The starting design is an antibody Fv modelled against a mostly helical face of a J domain-containing protein from Emiliania huxleyi, with both its heavy chain (HC) and light chain (LC) making contact.

Target: MSDHYDTLGVPRGATTSEIKRAYRALALRWHPDKNPGDREAAEAKFVAISAAAEVLCDDQKRAAYDRGGS

Starting design: VH: EVQLQQSGTVLARPGTSVKMSCKASGYIFKYYDMHWVKQRPGQGLEWIGSIKLGTGRTNYKQKFKGKAKLTAVTSASTAYMEVNSLTNEDSAVYYCTRGYPFGEMEYWGQGTLVTVSA VL: DIQMTQTTSSLSASLGDRVTIGCRASQDGDEDANWYQQKPDGAVRLLIYYDDLLYSGVPSRFSGSGSGTHFSLTISNLEQEDIGTYFCHQYDFSRSTFGSGTKLEIK

Structure prediction before any mutation:
């Protein structure tokens, strides 16, 4: 469905540092504190970007993801 | 409303184990991490480890590997911590806290007091 | 492992004062700091996240800042309810570390 690289708005060749920066920018934008009028949608978005970062910021998980996803 | 309700005070003997619980409500349990924090009397907060509630994957501070065991039952929205081989140094308040995967600990339980005495 | 150092272990101030609590990370890992308040009864709450963002429901007299390995929490117009212990905190994607805490008393 959604690609983790697309979710974070980074290219497939992004460094871990670039991925962390992209995650933090999106996390600040979609943090529930910053979106009180639409908390449920913000939380869903926040969960999606966090899941993407968890995979892409870990070298082993990223390598496995790039081979076949998940 | 997010709430983390922890199990009650434990009086334990040295050499035994204790298993304490943290029941969560008010949010989708499996989307978050649960962290556990130790505080000895008159001392600061010490991170023990975390568990990813959707996968069961754990992370521990080195000194707690083999000493603490984190588990969860997703269907009951409950996280658990077991501390084994108790000594006086394990006498502390233990907190559970819901974290975002990369940092802040937004909601805290009320703490479980464990007292280990001969 | 990153160590978080709060060199001031206790602080005594008057109502209405402005205080600043410092915290230093042992190395620069590009990580933000969070700040927590522990009330005398043991209750802990998040005050500041990502160096300088005020958590929802926290009074605006609390503020944070950070640069490199140096982080601070500032409390302006101290009130009686601000009594407690303040901890800085950092997460490096695998481990979480708290500072030793700074106890704030109001004389």
């Amino acid at each position: 469905m959604s690609d983790h690289y697309d979710t974070l708005g980074v290219p497939r060749g992004a460094t871990t540092s670039e991925i962390k920066r992209a995650y933090r920018a999106l996390a600040l934008r979609w943090h529930p504190d910053k979106n009180p009028g639409d908390r449920e949608a913000a939380e869903a978005k926040f969960v999606a970007i966090s899941a993407a970062a968890e995979v892409l910021c870990d070298d082993q998980k990223r390598a496995a993801y790039d081979r076949g996803g998940s | 409303e997010v709430q983390l309700q922890q199990s009650g005070t434990v009086l334990a003997r040295p050499g035994t184990s204790v298993k304490m619980s943290c029941k969560a409500s008010g949010y989708i349990f499996k989307y978050y991490d649960m962290h556990w924090v130790k505080q000895r009397p008159g001392q600061g907060l010490e991170w023990i480890g975390s568990i990813k509630l959707g996968t069961g994957r754990t992370n521990y501070k080195q000194k707690f590997k083999g000493k603490a065991k984190l588990t969860a039952v997703t269907s009951a929205s409950t996280a658990y911590m077991e501390v084994n081989s108790l000594t006086n140094e394990d006498s502390a308040v233990y907190y559970c806290t819901r974290g975002y995967p990369f940092g802040e600990m937004e909601y805290w339980g009320q703490g479980t007091l464990v007292t280990v005495s001969a | 492992d990153i160590q978080m150092t709060q060199t001031t272990s206790s602080l005594s101030a008057s109502l209405g004062d402005r205080v600043t609590i410092g915290c230093r990370a042992s190395q620069d890992g590009d990580e933000d700091a969070n700040w927590y308040q522990q009330k005398p009864d043991g209750a802990v709450r998040l005050l500041i996240y990502y160096d300088d963002l005020l958590y929802s429901g926290v009074p605006s007299r609390f503020s944070g800042s950070g640069s490199g390995t140096h982080f601070s929490l500032t409390i302006s117009n101290l009130e009686q309810e601000d009594i407690g212990t303040y901890f800085c905190h950092q997460y490096d994607f695998s481990r979480s570390t708290f500072g030793s805490g700074t106890k704030l008393e109001i004389k």

Numbering is sequential along each chain rather than following an antibody scheme, and residues without an HC or LC label belong to the target. Every structure and outcome here comes from comparing computer predictions, with nothing measured.

HC Tyr31 and HC Tyr32 rest against Val47 and Glu43, and HC Lys52 pairs with Glu54. HC Tyr100 lies over His31 and Pro32, while LC Glu31 and LC Asp32 form salt bridges with Arg24. Each round mutates the current lead, initially this design, and is compared with it.

Q: Are HC Y31D, HC Y32G and LC S56A likely to strengthen binding?

A: No, probably neutral. The two CDR-H1 positions lose their hold on Val47 and Glu43, and LC Ala56 only grazes Asp33. The binder shifts and HC Arg57 finds Glu54, which may compensate. The lead is unchanged.

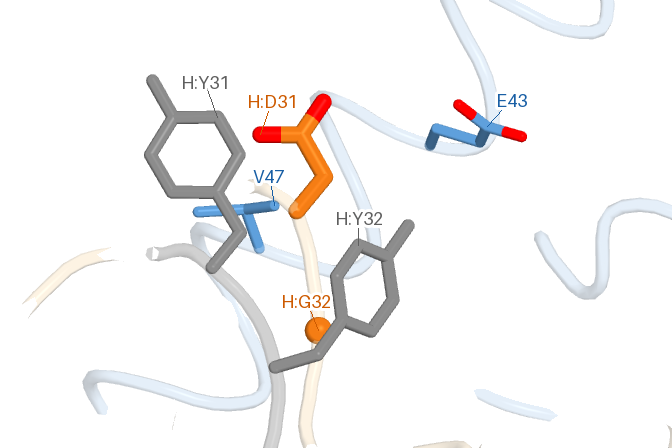
HC Y31D and HC Y32G near Glu43 and Val47, with old side chains gray, new ones orange and target residues blue. In every panel, a dashed line is a polar contact in that particular model; some don't hold up in repeat predictions, and the text doesn't count them.

Q: Is a variant with HC Y100F and LC L53W likely to gain or lose affinity?

A: Likely neither, so the lead stays. HC Phe100 keeps Pro32 and trades His31 for Phe46, suggesting that the ring can manage here without its hydroxyl. LC Trp53 leans on Leu28, which the old leucine only brushed.

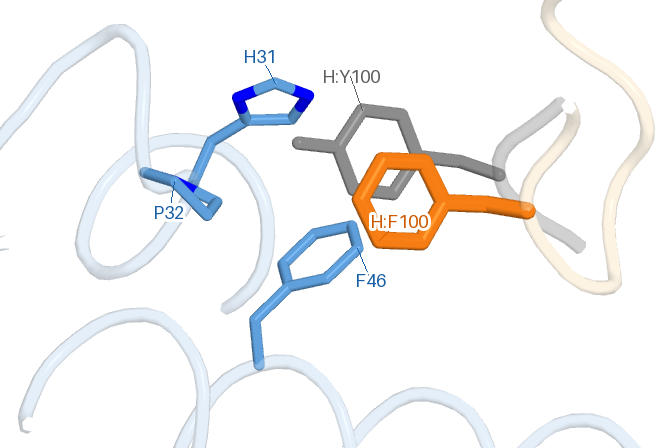
HC Y100F beside His31, Pro32 and Phe46.

Q: Any binding penalty from HC P101G, HC G103L and HC E104Y?

A: None; the prediction is a bonus, and this becomes the current lead. HC Leu103 settles against Tyr23, Arg24 and Ala27, where glycine made no lasting contact. HC Gly101 skims Tyr23, Phe46 and Ser50, and HC Tyr104 gives up the glutamate's hydrogen bond to His31. As the binder shifts, HC Tyr100 bonds to the backbone of Ala27. Added nonpolar contact and a more flexible CDR-H3 may both help.

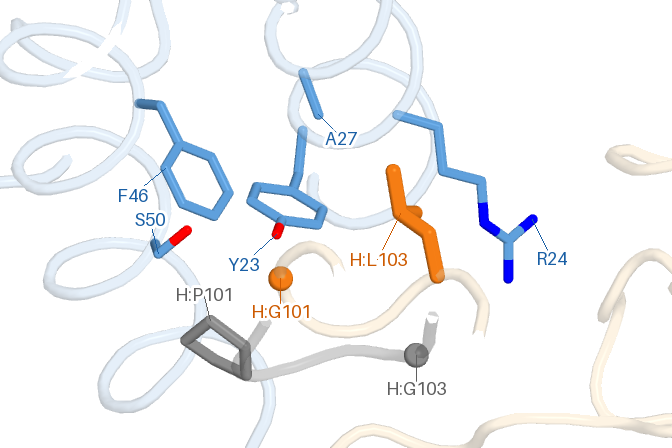
HC P101G and HC G103L with Tyr23, Arg24, Ala27, Phe46 and Ser50.

Q: Are HC I28F, HC G101S and LC Y50R expected to tighten binding?

A: No, they probably weaken it and are dropped. The variant cannot be placed reliably, so its contacts offer no explanation. In the lead, LC Tyr50 lies against Arg24 and Leu28, and an arginine there could be repelled by Arg24.

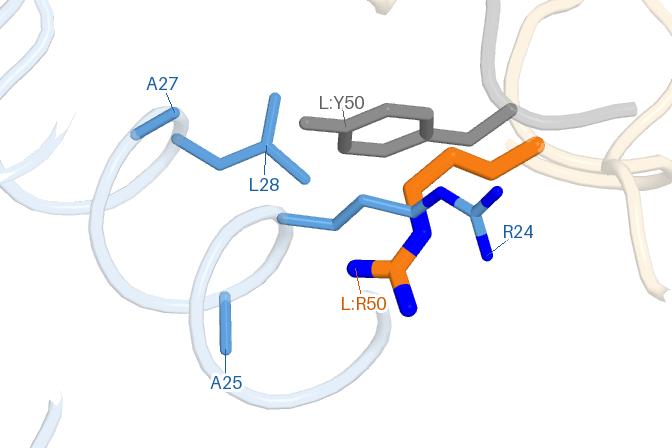
LC Y50R near Arg24, Ala27 and Leu28.

Q: Which way is affinity likely to move with HC Y31N and HC R57E?

A: Likely up, and by a lot, making this the current lead. HC Asn31 keeps the Val47 contact and hydrogen-bonds to Glu43, which the tyrosine merely rested against. In CDR-H2, HC Glu57 exchanges the arginine's salt bridge with Glu54 for one with Lys61, despite now sitting near a like charge. Either mutation could drive the gain.

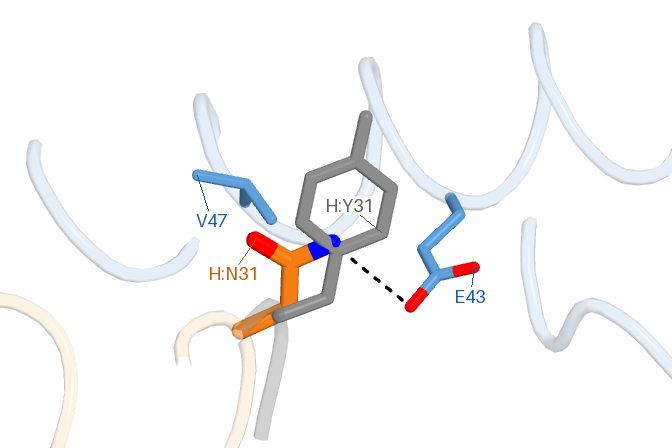
HC Y31N beside Glu43 and Val47.

Q: Do HC I28T, HC E57K and HC E106D carry a binding penalty?

A: Yes, a large predicted one, so the lead stands. HC Lys57 pairs with Glu54 but faces the positive Lys61, hinting that Lys61 is the better partner. The shorter HC Asp106 loses the glutamate's hydrogen bond to His31, and HC Tyr100 lets go of Ala27. HC Thr28, like the isoleucine, hardly reaches Glu43.

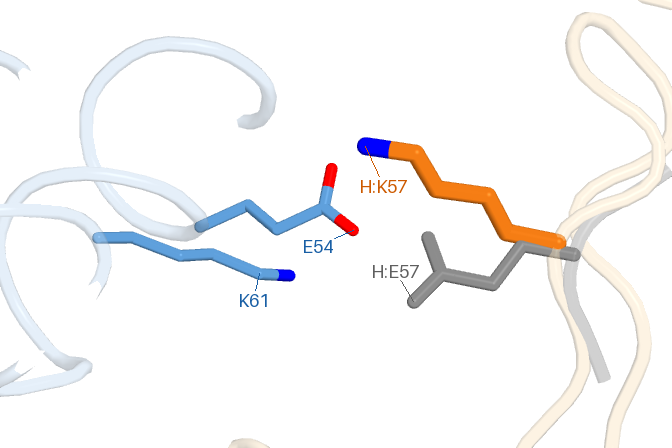
HC E57K with Glu54 and Lys61.

Q: Are HC Y100V and LC F93H likely to improve binding?

A: No, they probably weaken it greatly and are discarded. No dependable bound structure emerges. LC Phe93 has no stable contact in the lead, so suspicion falls on HC Tyr100. It touches Ala27, His31 and Phe46 and hydrogen-bonds to the first two, a reach valine is unlikely to match.

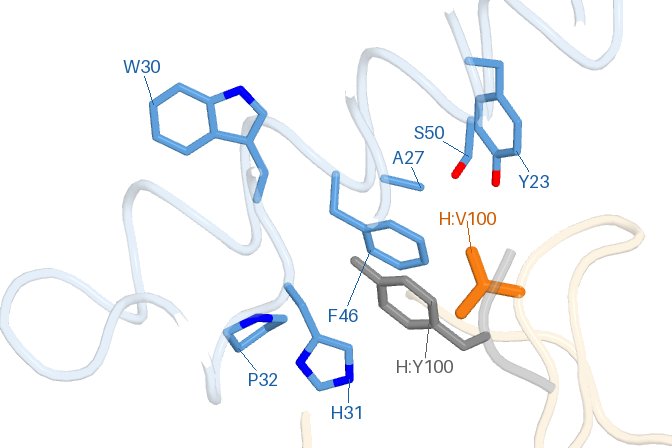
HC Y100V laid onto the earlier design's pose, near Ala27, His31 and Phe46.

Q: Would HC Y32K, HC E106D and LC Y50I gain or lose affinity?

A: Likely lose a great deal, leaving the lead in place. HC Lys32 forms a salt bridge with Glu43 but forfeits the tyrosine's contact with Phe46. LC Ile50 loses Leu28 and a hydrogen bond to the Arg24 backbone, and HC Asp106 again misses His31. One new charge pair apparently cannot cover those losses.

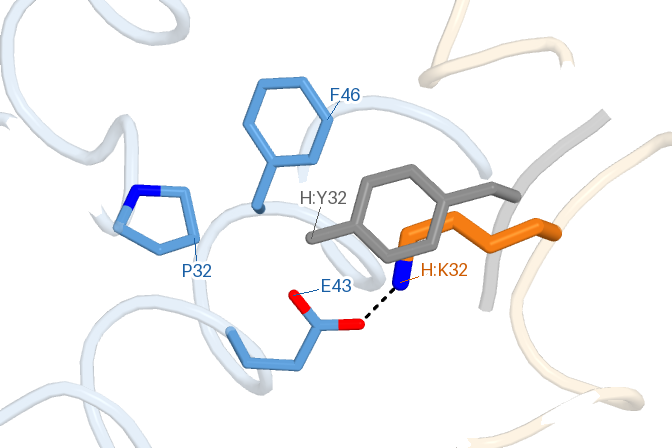
HC Y32K near Pro32, Glu43 and Phe46.

Q: Any cost to binding from HC I28V and LC D92N?

A: None predicted, and no bonus either, so neither is kept. HC Val28 sits more snugly against Glu43, while LC Asn92 drops the aspartate's salt bridge with Lys20. HC Lys52 gains one with Glu54, so the changes may cancel.

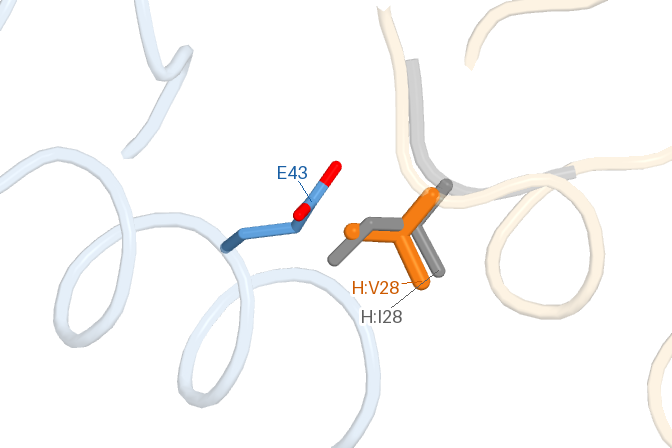
HC I28V beside Glu43.

Q: Are HC I28T and HC Y100R predicted to strengthen binding?

A: No, they are predicted to weaken it considerably, and the lead holds. HC Arg100 reaches Pro32 and Phe46 but loses the tyrosine's hydrogen bonds to Ala27 and His31. HC Glu106 also releases His31, and HC Thr28 makes no lasting contact. This largely nonpolar patch seems to suit a ring better than a flexible, charged chain.

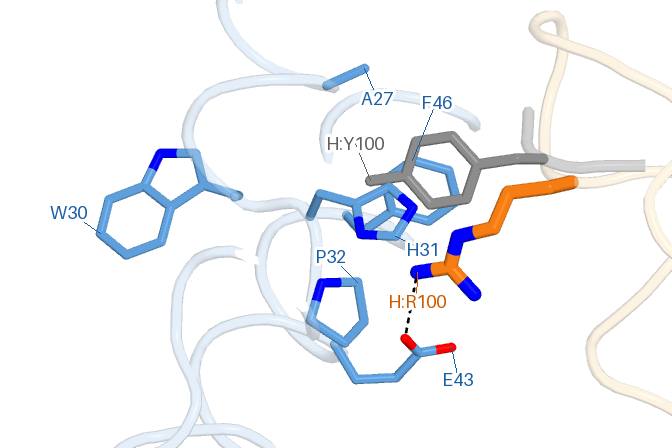
HC Y100R with Ala27, His31, Pro32 and Phe46.

Q: What is likely to happen to affinity with HC K52N, LC E31D and LC D32P?

A: It likely rises, and the variant becomes the current lead. HC Asn52 hydrogen-bonds to Glu54, where lysine only made contact. In CDR-L1, LC Asp31 keeps the salt bridge to Arg24 but loses Lys20, and LC Pro32 nestles against Arg24, which the aspartate only grazed. LC Asp30 also picks up Arg21. Proline may steady the loop, though the three effects cannot be separated.

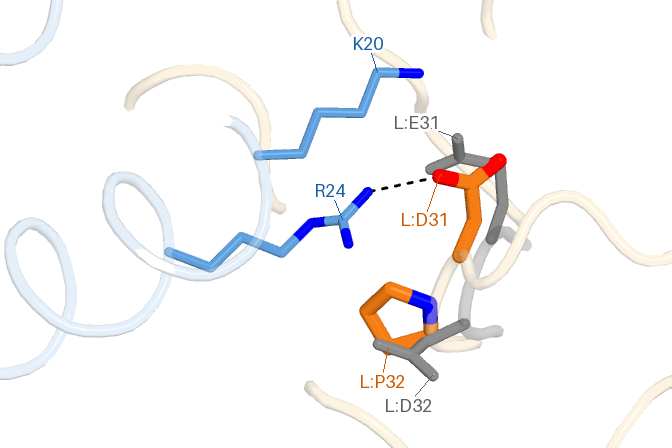
LC E31D and LC D32P beside Lys20 and Arg24.

Q: Is there a binding penalty for HC G101K, HC Y104L and LC Y49S?

A: Yes, a heavy one is predicted, and they are set aside. The framework residue LC Tyr49 touches Leu28 and hydrogen-bonds to Lys34; serine does neither. HC Leu104 skims His31 much as before. HC Lys101 meets Ser50, but its bulk may displace CDR-H1, since HC Asn31 loses Glu43 and Val47.

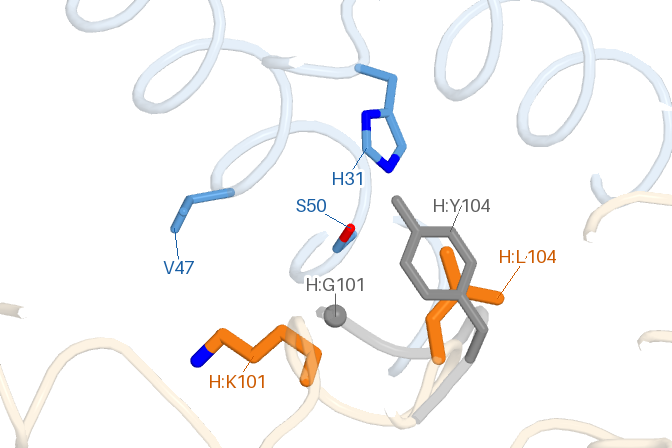
HC G101K and HC Y104L near His31, Val47 and Ser50, with the old binder laid onto the new pose.

Q: Are HC Y32H, HC Y100S and LC Y49M likely to strengthen binding?

A: No, they probably weaken it sharply, so the lead remains. HC His32 keeps Phe46 but loses Glu43. HC Ser100 hydrogen-bonds to His31 but has no ring to lay against Ala27 and Phe46. LC Met49 holds neither Leu28 nor Lys34. Each replacement does less than its tyrosine, so the blame may be shared.

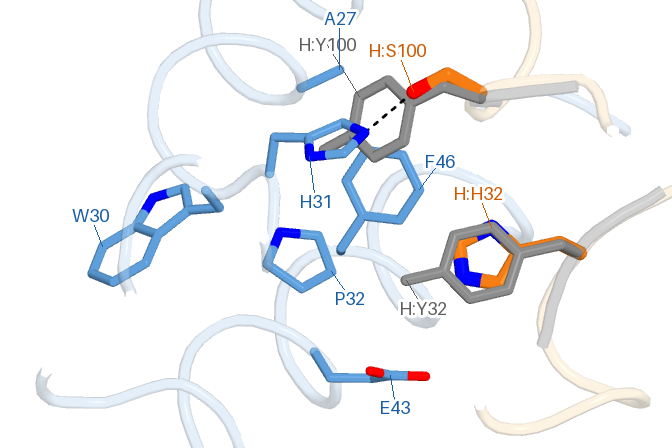
HC Y100S and HC Y32H with Ala27, His31, Glu43 and Phe46.

Q: Is affinity likely to rise or fall with HC Y32F, HC Y104R and LC F93Y?

A: Likely to fall steeply, and none is carried forward. The predicted placement is too uncertain to show why. HC Phe32 lacks the hydroxyl for bonding to Glu43, and HC Arg104 adds charge near His31. LC Phe93 by now sits among Lys20, Tyr23, Ala53 and Cys57, where an extra hydroxyl may not fit.

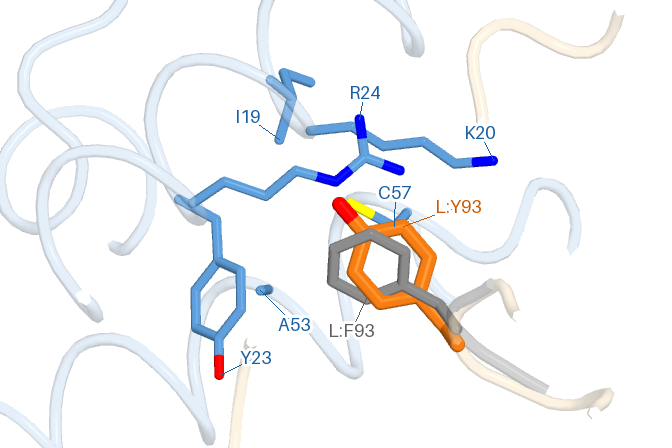
LC F93Y laid onto the earlier design's pose, among Lys20, Tyr23, Ala53 and Cys57.

Q: Any binding penalty from HC N31M, LC D31G and LC Y49D?

A: Yes, the model expects a large one, and the lead is retained. HC Met31 touches Glu43 and Phe46 but loses the hydrogen bond, and HC Tyr32 also parts from Glu43. LC Gly31 surrenders the salt bridge to Arg24, while LC Asp49 loses Lys34 and scarcely reaches Leu28. Polar anchors disappear on both chains, which plausibly explains the drop.

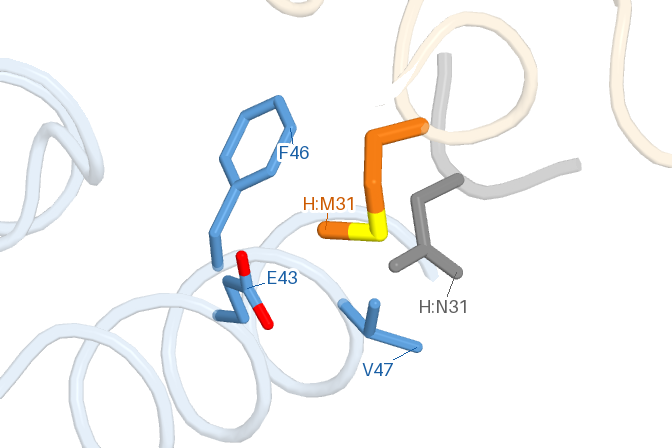
HC N31M beside Glu43, Phe46 and Val47.

The best design overall comes from round 11, with a confidently modelled interface and far better predicted binding than the start. It carries HC Y31N, K52N, R57E, P101G, G103L and E104Y, plus LC E31D and D32P.

Final design: VH: EVQLQQSGTVLARPGTSVKMSCKASGYIFKNYDMHWVKQRPGQGLEWIGSINLGTGETNYKQKFKGKAKLTAVTSASTAYMEVNSLTNEDSAVYYCTRGYGFLYMEYWGQGTLVTVSA VL: DIQMTQTTSSLSASLGDRVTIGCRASQDGDDPANWYQQKPDGAVRLLIYYDDLLYSGVPSRFSGSGSGTHFSLTISNLEQEDIGTYFCHQYDFSRSTFGSGTKLEIK

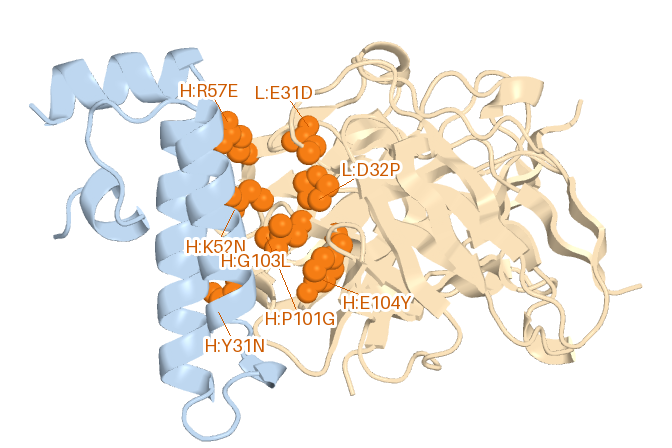
The final complex, with the target pale blue, the binder pale orange and side chains that differ from the start as orange spheres.

So what does this target want? Most mutations are tested in groups, so single-position preferences are inferences. The predictions favor aromatic and nonpolar side chains along the helices: HC Tyr100 against Ala27, His31 and Phe46, HC Phe102 and LC Phe93 around Tyr23, and HC Leu103, LC Tyr49 and LC Tyr50 on Leu28. Glycine at HC 101 may give that loop room to fit.

Around this core, they favor hydrogen bonds from HC Asn31 and HC Tyr32 to Glu43, HC Asn52 to Glu54, and HC Glu106 to His31. Acidic side chains suit the basic patches, with HC Glu57 facing Lys61, and LC Asp30 and LC Asp31 facing Arg21 and Arg24, helped by LC Pro32.

They argue against a non-aromatic residue at HC 100, a positive charge at HC 57, a shorter acid at HC 106, and replacing the tyrosines at LC 49 and LC 50. The same goes for HC Tyr32, which looks dispensable in the starting design but is worth keeping once it engages both Glu43 and Phe46.